Researcher: The target is archaeal ribonuclease P protein component 2: MKNLLPSLRESNRYVAFELISNNKIDSKEVEKGLEKEILGFFGALELAKSSFKLINFKKDKGIIKVNRKYLSKLKAALTLTNNINNKKIMIKSLATSGILKKAKSRL

The starting nanobody is: QVQLVESGGGLVQAGGSLRLSCAASGFTISNADMHWYRQAPGKEREWVAAISSSGDRIHYADSVKGRFTISRDNAKNTVYLQMNSLKPEDTAVYYCNVLEKVGYRVVAEYWGQGTQVTVSA

A model of the two together, with the target as the first chain:
């Protein structure tokens, strides 16, 4: 029986976020649009290295997972994203945590 | 042919200031988000700052927030990084970067050759 090293358990970061828009946008449209915007900000290679994953999106809130080395770049991508499918939006970061359950508690 | 050329690096004492420039040619920056990165000796390249095409959205890495200011001058096709209160850990080669997009698709990625910043204790 082997415990994971602490650094392996803390390599990921979870960002809880809220999408703010003047218009209602379908949740599937937001998921696909957000993934396209993140890909467009990172590029394919950097996105693959980041372990990016959109985990839990409903009611205009969700959680994004990345490894910790890419947290700052992810926050920049969220801040600079201003539209999805030509609809103006803003993404507000609610919390960042190394633990998924803690990030979920801040939704 | 797209080129990004960084300038303004040099040797400075801790607490000092430098202003970096990134001049673009063959590409009009007014429609693109622009980025600064840095790479210290023996370390992975790290993202430093970004500014949106309109200039109204700006974000910094936590390590430089409050000390560095990114700005753009679309008429000169140039992006700047004002670096104040410099620390020895800011020593790195600084690069500017842009992703060229058609719609959502990234069609090219451009990097400058970099400019050396050295901060002595």
């Amino acid at each position: 029986m082997k415990n994971l090293l602490p650094s392996l358990r803390e390599s990921n970061r979870y960002v809880a976020f809220e999408l703010i828009s003047n218009n209602k946008i379908d949740s599937k449209e937001v998921e696909k649009g957000l993934e396209k915007e993140i890909l467009g900000f990172f590029g394919a290679l950097e996105l693959a290295k980041s372990s990016f994953k959109l985990i839990n999106f409903k009611k205009d809130k969700g959680i994004i997972k990345v490894n910790r080395k890419y947290l700052s770049k992810l926050k920049a991508a969220l801040t600079l994203t201003n539209n999805i499918n030509n609809k103006k939006i803003m993404i507000k970061s609610l919390a960042t945590s190394g633990i998924l359950k803690k990030a979920k508690s801040r939704l | 042919q797209v080129q990004l050329v960084e300038s303004g690096g040099g040797l400075v004492q801790a607490g000092g200031s430098l202003r970096l420039s990134c001049a673009a040619s063959g590409f009009t920056i007014s429609n693109a988000d622009m980025h600064w990165y840095r790479q210290a000796p023996g370390k992975e390249r790290e993202w430093v700052a970004a500014i949106s095409s309109s200039g109204d959205r700006i974000h910094y890495a936590d390590s430089v927030k409050g000390r560095f200011t990114i700005s753009r001058d679309n008429a000169k096709n140039t992006v700047y990084l004002q670096m104040n209160s410099l620390k020895p850990e800011d020593t790195a080669v600084y690069y500017c970067n842009v992703l060229e997009k058609v719609g959502y698709r990234v069609v090219a990625e451009y990097w400058g050759q970099g400019t050396q910043v050295t901060v002595s204790a």

Modeller: Every structure and outcome here is a prediction, with no affinity measurement behind it.

Researcher: Numbering each chain sequentially, what does the binder variant H35→K + A50→F do, in CDR1 and CDR2?

Modeller: It ranks lower than the starting design. Neither can be placed reliably on the target, so contacts cannot tell us whether the added charge or the added bulk is responsible.

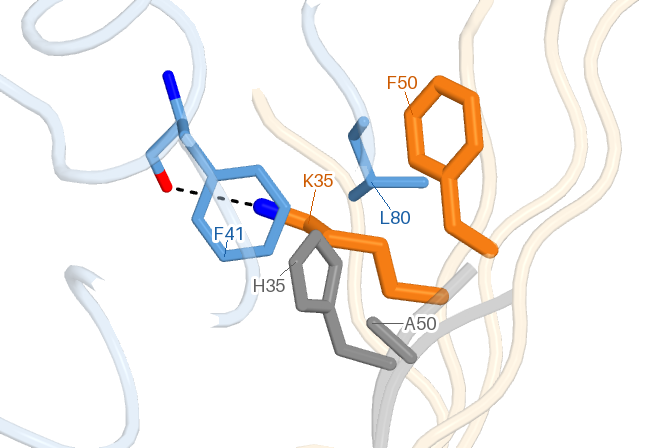
H35→K + A50→F with target F41 and L80, showing old side chains in gray, new ones in orange and target residues in blue. In every panel, a dashed line is a polar contact in that particular model; the discussion ignores those that don't recur across predictions.

Researcher: What about L99→Y + K101→R, both in CDR3?

Modeller: That pair underperforms in silico. It introduces an aromatic ring and exchanges one positive side chain for another, but the binding position remains uncertain and offers no explanation.

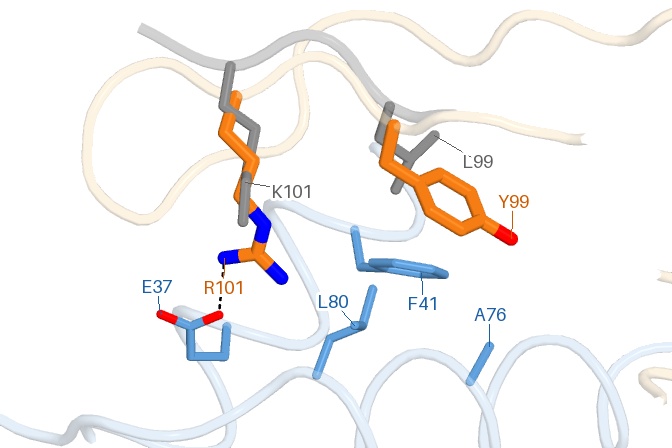
L99→Y + K101→R with target E37, F41, A76 and L80, the old binder laid onto the new pose.

Researcher: And H35→R alone?

Modeller: The predicted effect is negative, again without a dependable pose. Both variants with a long, positive side chain at binder position 35 fall below the start, although only this one isolates the substitution.

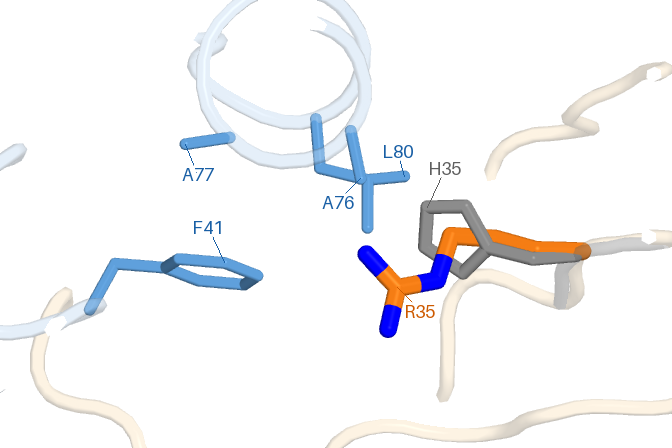
H35→R with target F41, A76, A77 and L80, the old binder laid onto the new pose.

Researcher: How does D33→N in CDR1 fare?

Modeller: It ranks far higher and becomes the best design so far. A well-defined complex emerges, with binder N33 resting against target L80. Asparagine is about the size of aspartate but neutral, so a plausible reason is that it avoids the cost of stripping water from a charge beside a hydrophobic surface.

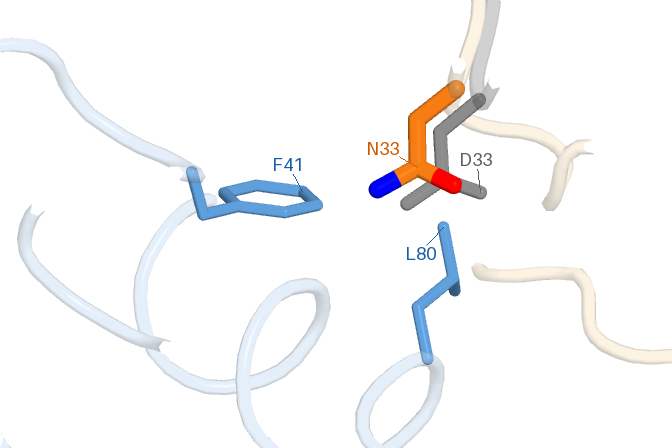
D33→N with target F41 and L80.

Researcher: Keeping N33, what happens with I51→L in CDR2 + L99→V in CDR3?

Modeller: This variant is predicted to bind more weakly. V99 sits against target G43, where leucine only grazed G40 through G43, while position 51 gives up its faint touch on target L80. Binder N33 and H35 gain hydrogen bonds to the target backbone at G40 and F41.

However, N33 leaves target L80, binder H59 leaves target K75, and binder Y104 leaves target E37. Binder R45 also comes near target K49, a like charge. Those costs may outweigh the gains, but neither substitution can be singled out.

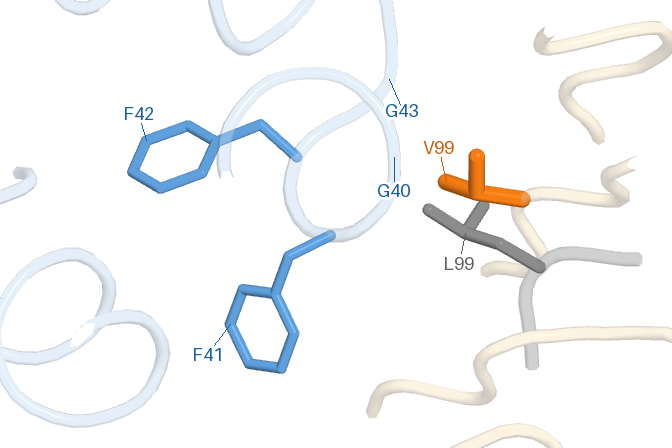
L99→V with target G40, F41, F42 and G43.

Researcher: And a smaller side chain there, L99→A?

Modeller: It is far less likely to bind, by the model, and the pose becomes unreliable. Leucine's contact with target G40 through G43 is light, yet a methyl group may leave too much empty space there or give the CDR3 loop too little support.

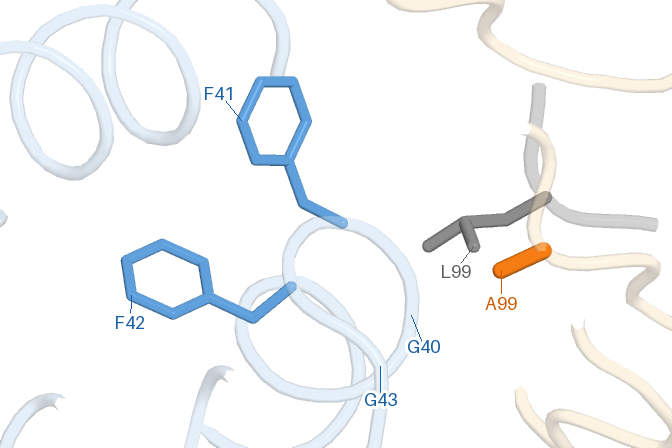
L99→A with target G40, F41, F42 and G43.

Researcher: What does K101→R + Y104→P do to CDR3?

Modeller: The variant ranks lower. Binder K101 lay against target G40; R101 instead hydrogen-bonds to the backbone of target K36 and lies along that residue, bringing two positive charges together. Binder Y104 covered target K36 and E37, whereas proline just brushes K36. Binder V107 gains target L39 as V106 loses G40. Repulsion, the missing ring or a reshaped loop could each contribute.

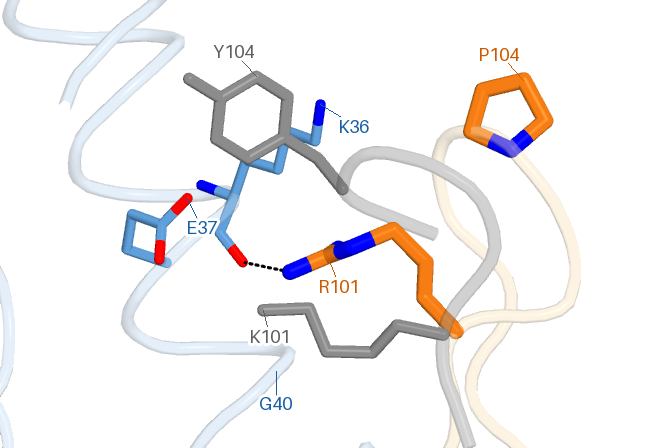
K101→R + Y104→P with target K36, E37 and G40.

Researcher: What about H59→D in CDR2?

Modeller: The predicted effect is strongly negative. Binder H59 lay against target K75 and A76, and with aspartate the complex is no longer well defined. An acid near lysine might look attractive, but this spot probably rewards a broad side chain covering the helix more than a short, charged one.

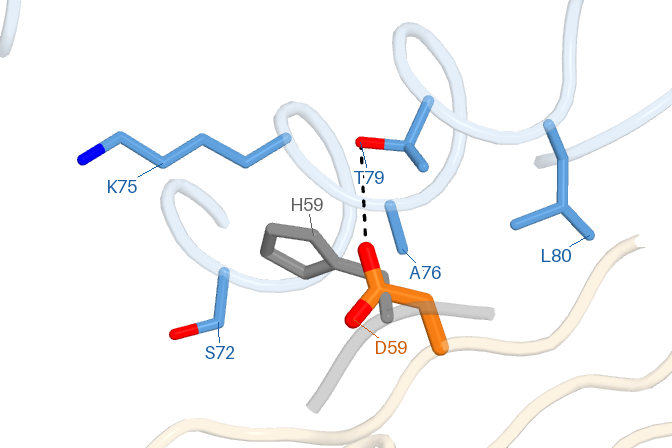
H59→D with target S72, K75, A76, T79 and L80.

Researcher: How does R57→F in CDR2 + Y104→F in CDR3 compare?

Modeller: It underperforms badly in silico, leaving no trustworthy pose. Binder R57 hydrogen-bonded to the backbone of target T79 and lay over L80 and N82; a phenylalanine side chain cannot donate such a bond. Binder Y104, beside target K36 and E37, loses only its hydroxyl. The change at 57 is chemically more drastic, but their effects are not separated.

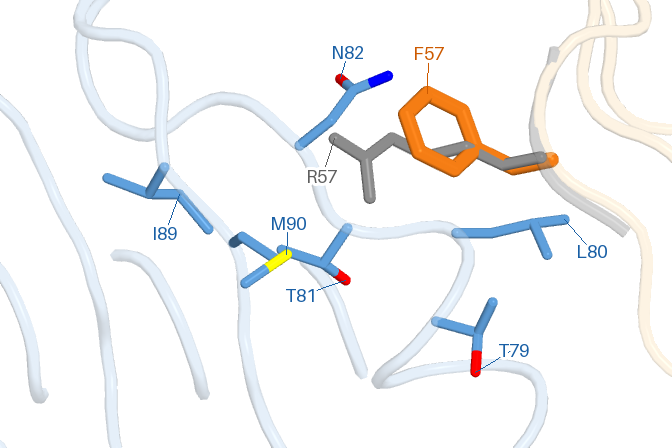
R57→F with target T79, L80, T81 and N82.

Researcher: And A50→V + H59→M, both in CDR2?

Modeller: Predicted binding is much weaker, and the binder's placement becomes uncertain. Its A50 touched target F41, so valine may crowd that ring. Methionine also replaces the flat histidine over target K75 and A76 with a flexible chain. Either could be the problem.

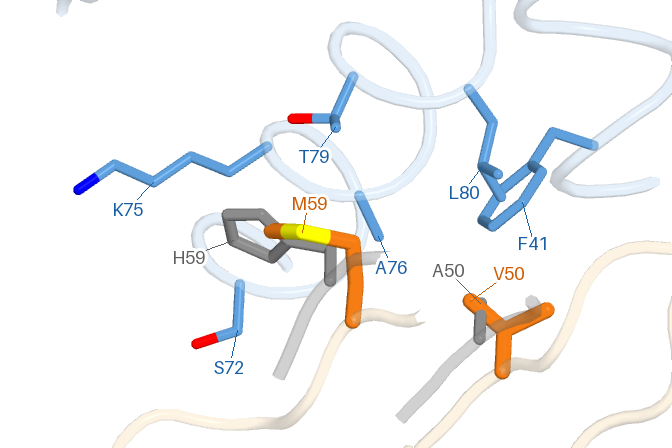
A50→V + H59→M with target F41, K75, A76 and L80.

Researcher: What comes of S52→M + H59→Y in the same loop?

Modeller: This one ranks far lower, with no dependable complex to inspect. Binder S52 sat against target L80, and H59 against K75 and A76. Both side chains grow, so crowding is possible, but this pair alone cannot show where.

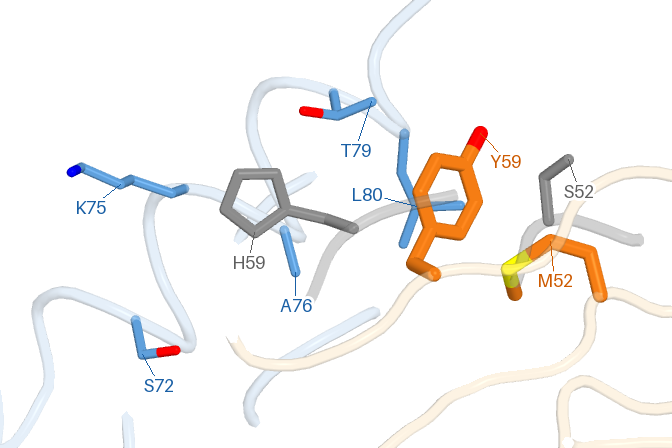
S52→M + H59→Y with target K75, A76, T79 and L80.

Researcher: What about H35→I in CDR1?

Modeller: By the model it is much less likely to bind, and the pose is lost. Binder H35 lay against target F41. Isoleucine is hydrophobic but has neither histidine's flat ring nor its ability to hydrogen-bond. Since arginine also fared poorly here, the position seems to need histidine's particular shape and polarity.

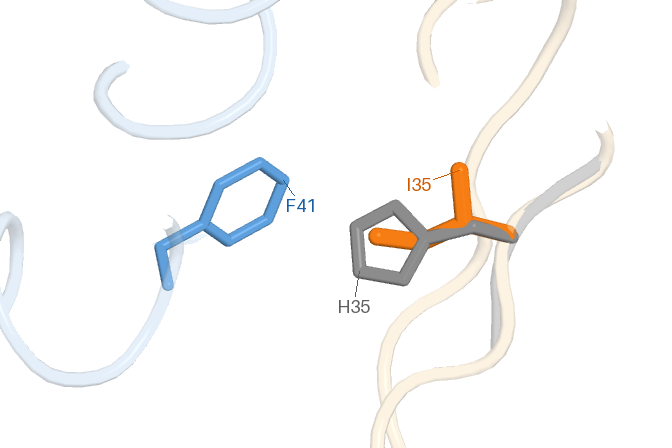
H35→I with target F41, the variant laid onto the earlier design's pose.

Researcher: And L99→I in CDR3?

Modeller: It outperforms the best design so far in silico, so I99 joins N33. Isoleucine settles against target G43, where leucine made only glancing contact, although binder V106 loses target G40. Glycine leaves the backbone exposed, and branching nearer the binder's own backbone may fit that surface better while preserving leucine's bulk. Valine also reached G43, but it is smaller and came with I51→L, so that contact alone guarantees nothing.

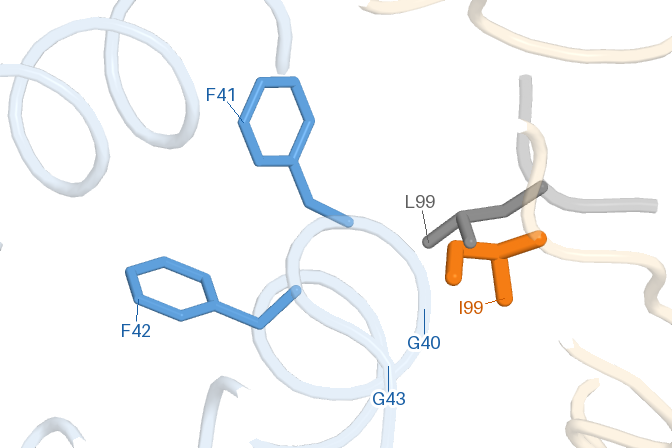
L99→I with target G40, F41, F42 and G43.

Researcher: On that design, what does I51→A + H59→Q do in CDR2?

Modeller: The predicted effect is negative. Binder Q59 keeps target A76 and reaches T79 and L80, but gives up histidine's contact with K75. Target L80 meanwhile loses binder S52 and the faint touch from position 51. The new contacts apparently fail to compensate, though the two substitutions are confounded.

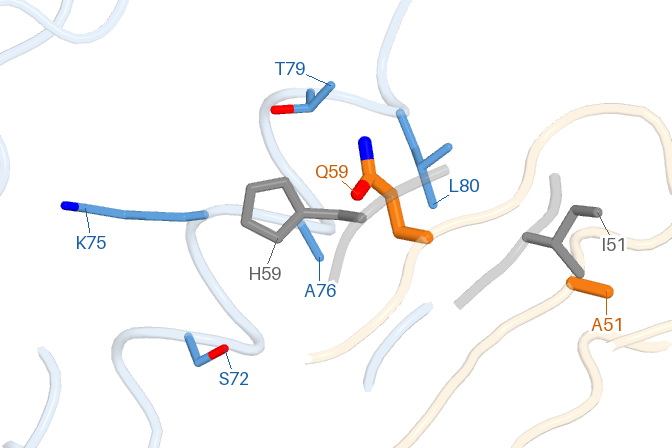
I51→A + H59→Q with target K75, A76, T79 and L80.

Researcher: How about H59→Y by itself?

Modeller: It is predicted to bind more tightly and is carried forward. Binder Y59 keeps target K75 and A76 and adds T79, so the larger ring seems to cover more of the helix without giving anything up. This points to S52→M as the likely trouble in the earlier pair, although that variant also lacked I99.

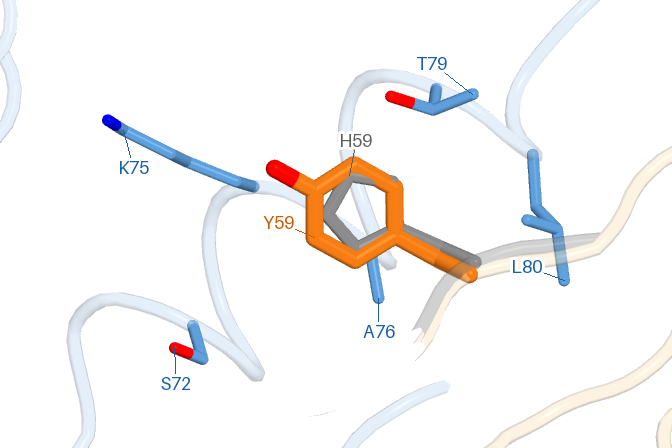
H59→Y with target K75, A76, T79 and L80.

Researcher: What happens with I58→T in CDR2 + K101→R in CDR3?

Modeller: The pair ranks higher, and both substitutions are kept. Binder position 58 only grazes target L80 before and after. R101 retains the contact with target G40 and adds a salt bridge to E37, which suits arginine's long reach and broad charged tip.

That bridge is the visible gain, but T58 may contribute too. Arginine also appeared in two lower-ranking variants, and alongside P104 it approached target K36 instead, so any benefit probably depends on the surrounding loop.

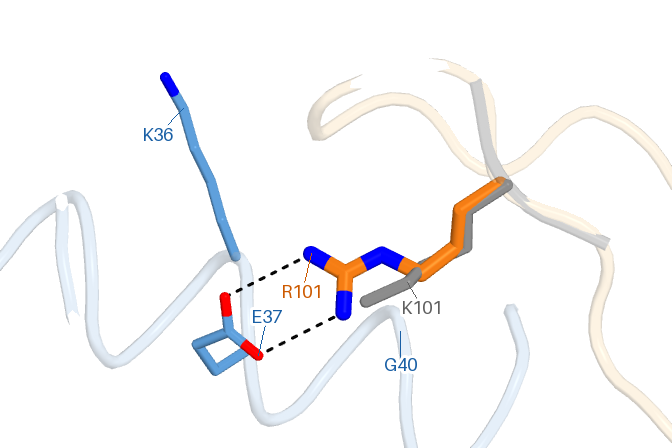
K101→R with target K36, E37 and G40.

Researcher: And A32→S in CDR1?

Modeller: The ranking is essentially unchanged, and A32 stays. Neither side chain makes a lasting contact with the target, so the added hydroxyl appears to have no partner there.

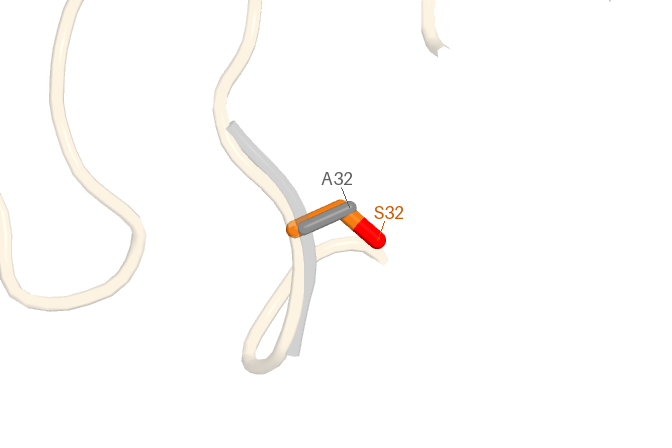
A32→S, with no target residue close enough to be drawn.

Researcher: What does Y59→Q do in CDR2?

Modeller: It underperforms in silico. Binder Q59 touches target A76, T79 and L80 but abandons K75, and binder S52 again loses target L80. With glutamine isolated this time, the result supports the idea that a ring spanning K75 to T79 suits this helix better than a flexible amide.

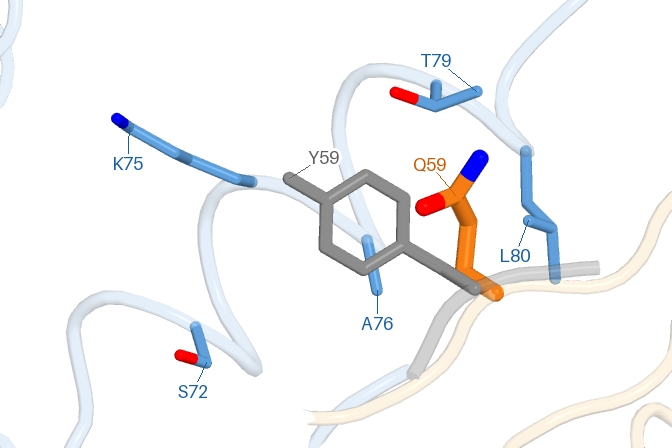
Y59→Q with target K75, A76, T79 and L80.

Researcher: Which design is the best overall?

Modeller: The one carrying D33→N + I58→T + H59→Y + L99→I + K101→R. It ranks far higher than the start and has a confidently predicted interface.

Its sequence is: QVQLVESGGGLVQAGGSLRLSCAASGFTISNANMHWYRQAPGKEREWVAAISSSGDRTYYADSVKGRFTISRDNAKNTVYLQMNSLKPEDTAVYYCNVIERVGYRVVAEYWGQGTQVTVSA

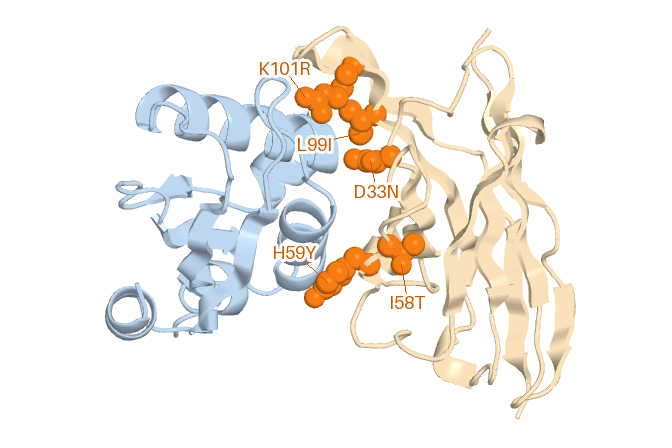
The final complex, with the target in pale blue, the binder in pale orange and side chains that differ from the start as orange spheres.

Researcher: So what does this target want from a binder?

Modeller: The predictions favor a close, uncharged fit around target F41 and L80. In the final design, binder N33, H35 and A50 meet F41, with H35 also hydrogen-bonding to its backbone. Binder S52 and R57 meet L80, and R57 bonds to its backbone and touches N82. This suggests a neutral amide at 33, histidine at 35, small residues at 50 and 52, and a long hydrogen-bond donor at 57, though the evidence for the last three comes from paired substitutions. Position 59 does best with tyrosine across target K75, A76 and T79.

In CDR3, the favored residues are branched, hydrophobic I99 against target F42 and G43, and positive R101 paired with target E37. Binder Y104 lies against target K36 and hydrogen-bonds to N85, V106 meets L39, and E109 bonds to the backbone of A44. The framework also takes part through residues not varied here: binder Y37 hydrogen-bonds to target K73, E44 forms a salt bridge with K69, and W47 covers S72, K73 and A76.

The predictions argue against aspartate at binder position 33, replacing H35, shrinking 99 to alanine, and aspartate or glutamine at 59. More tentatively, they discourage extra bulk at 50 or 52, replacing R57 or Y104, and bringing a positive charge close to target K36.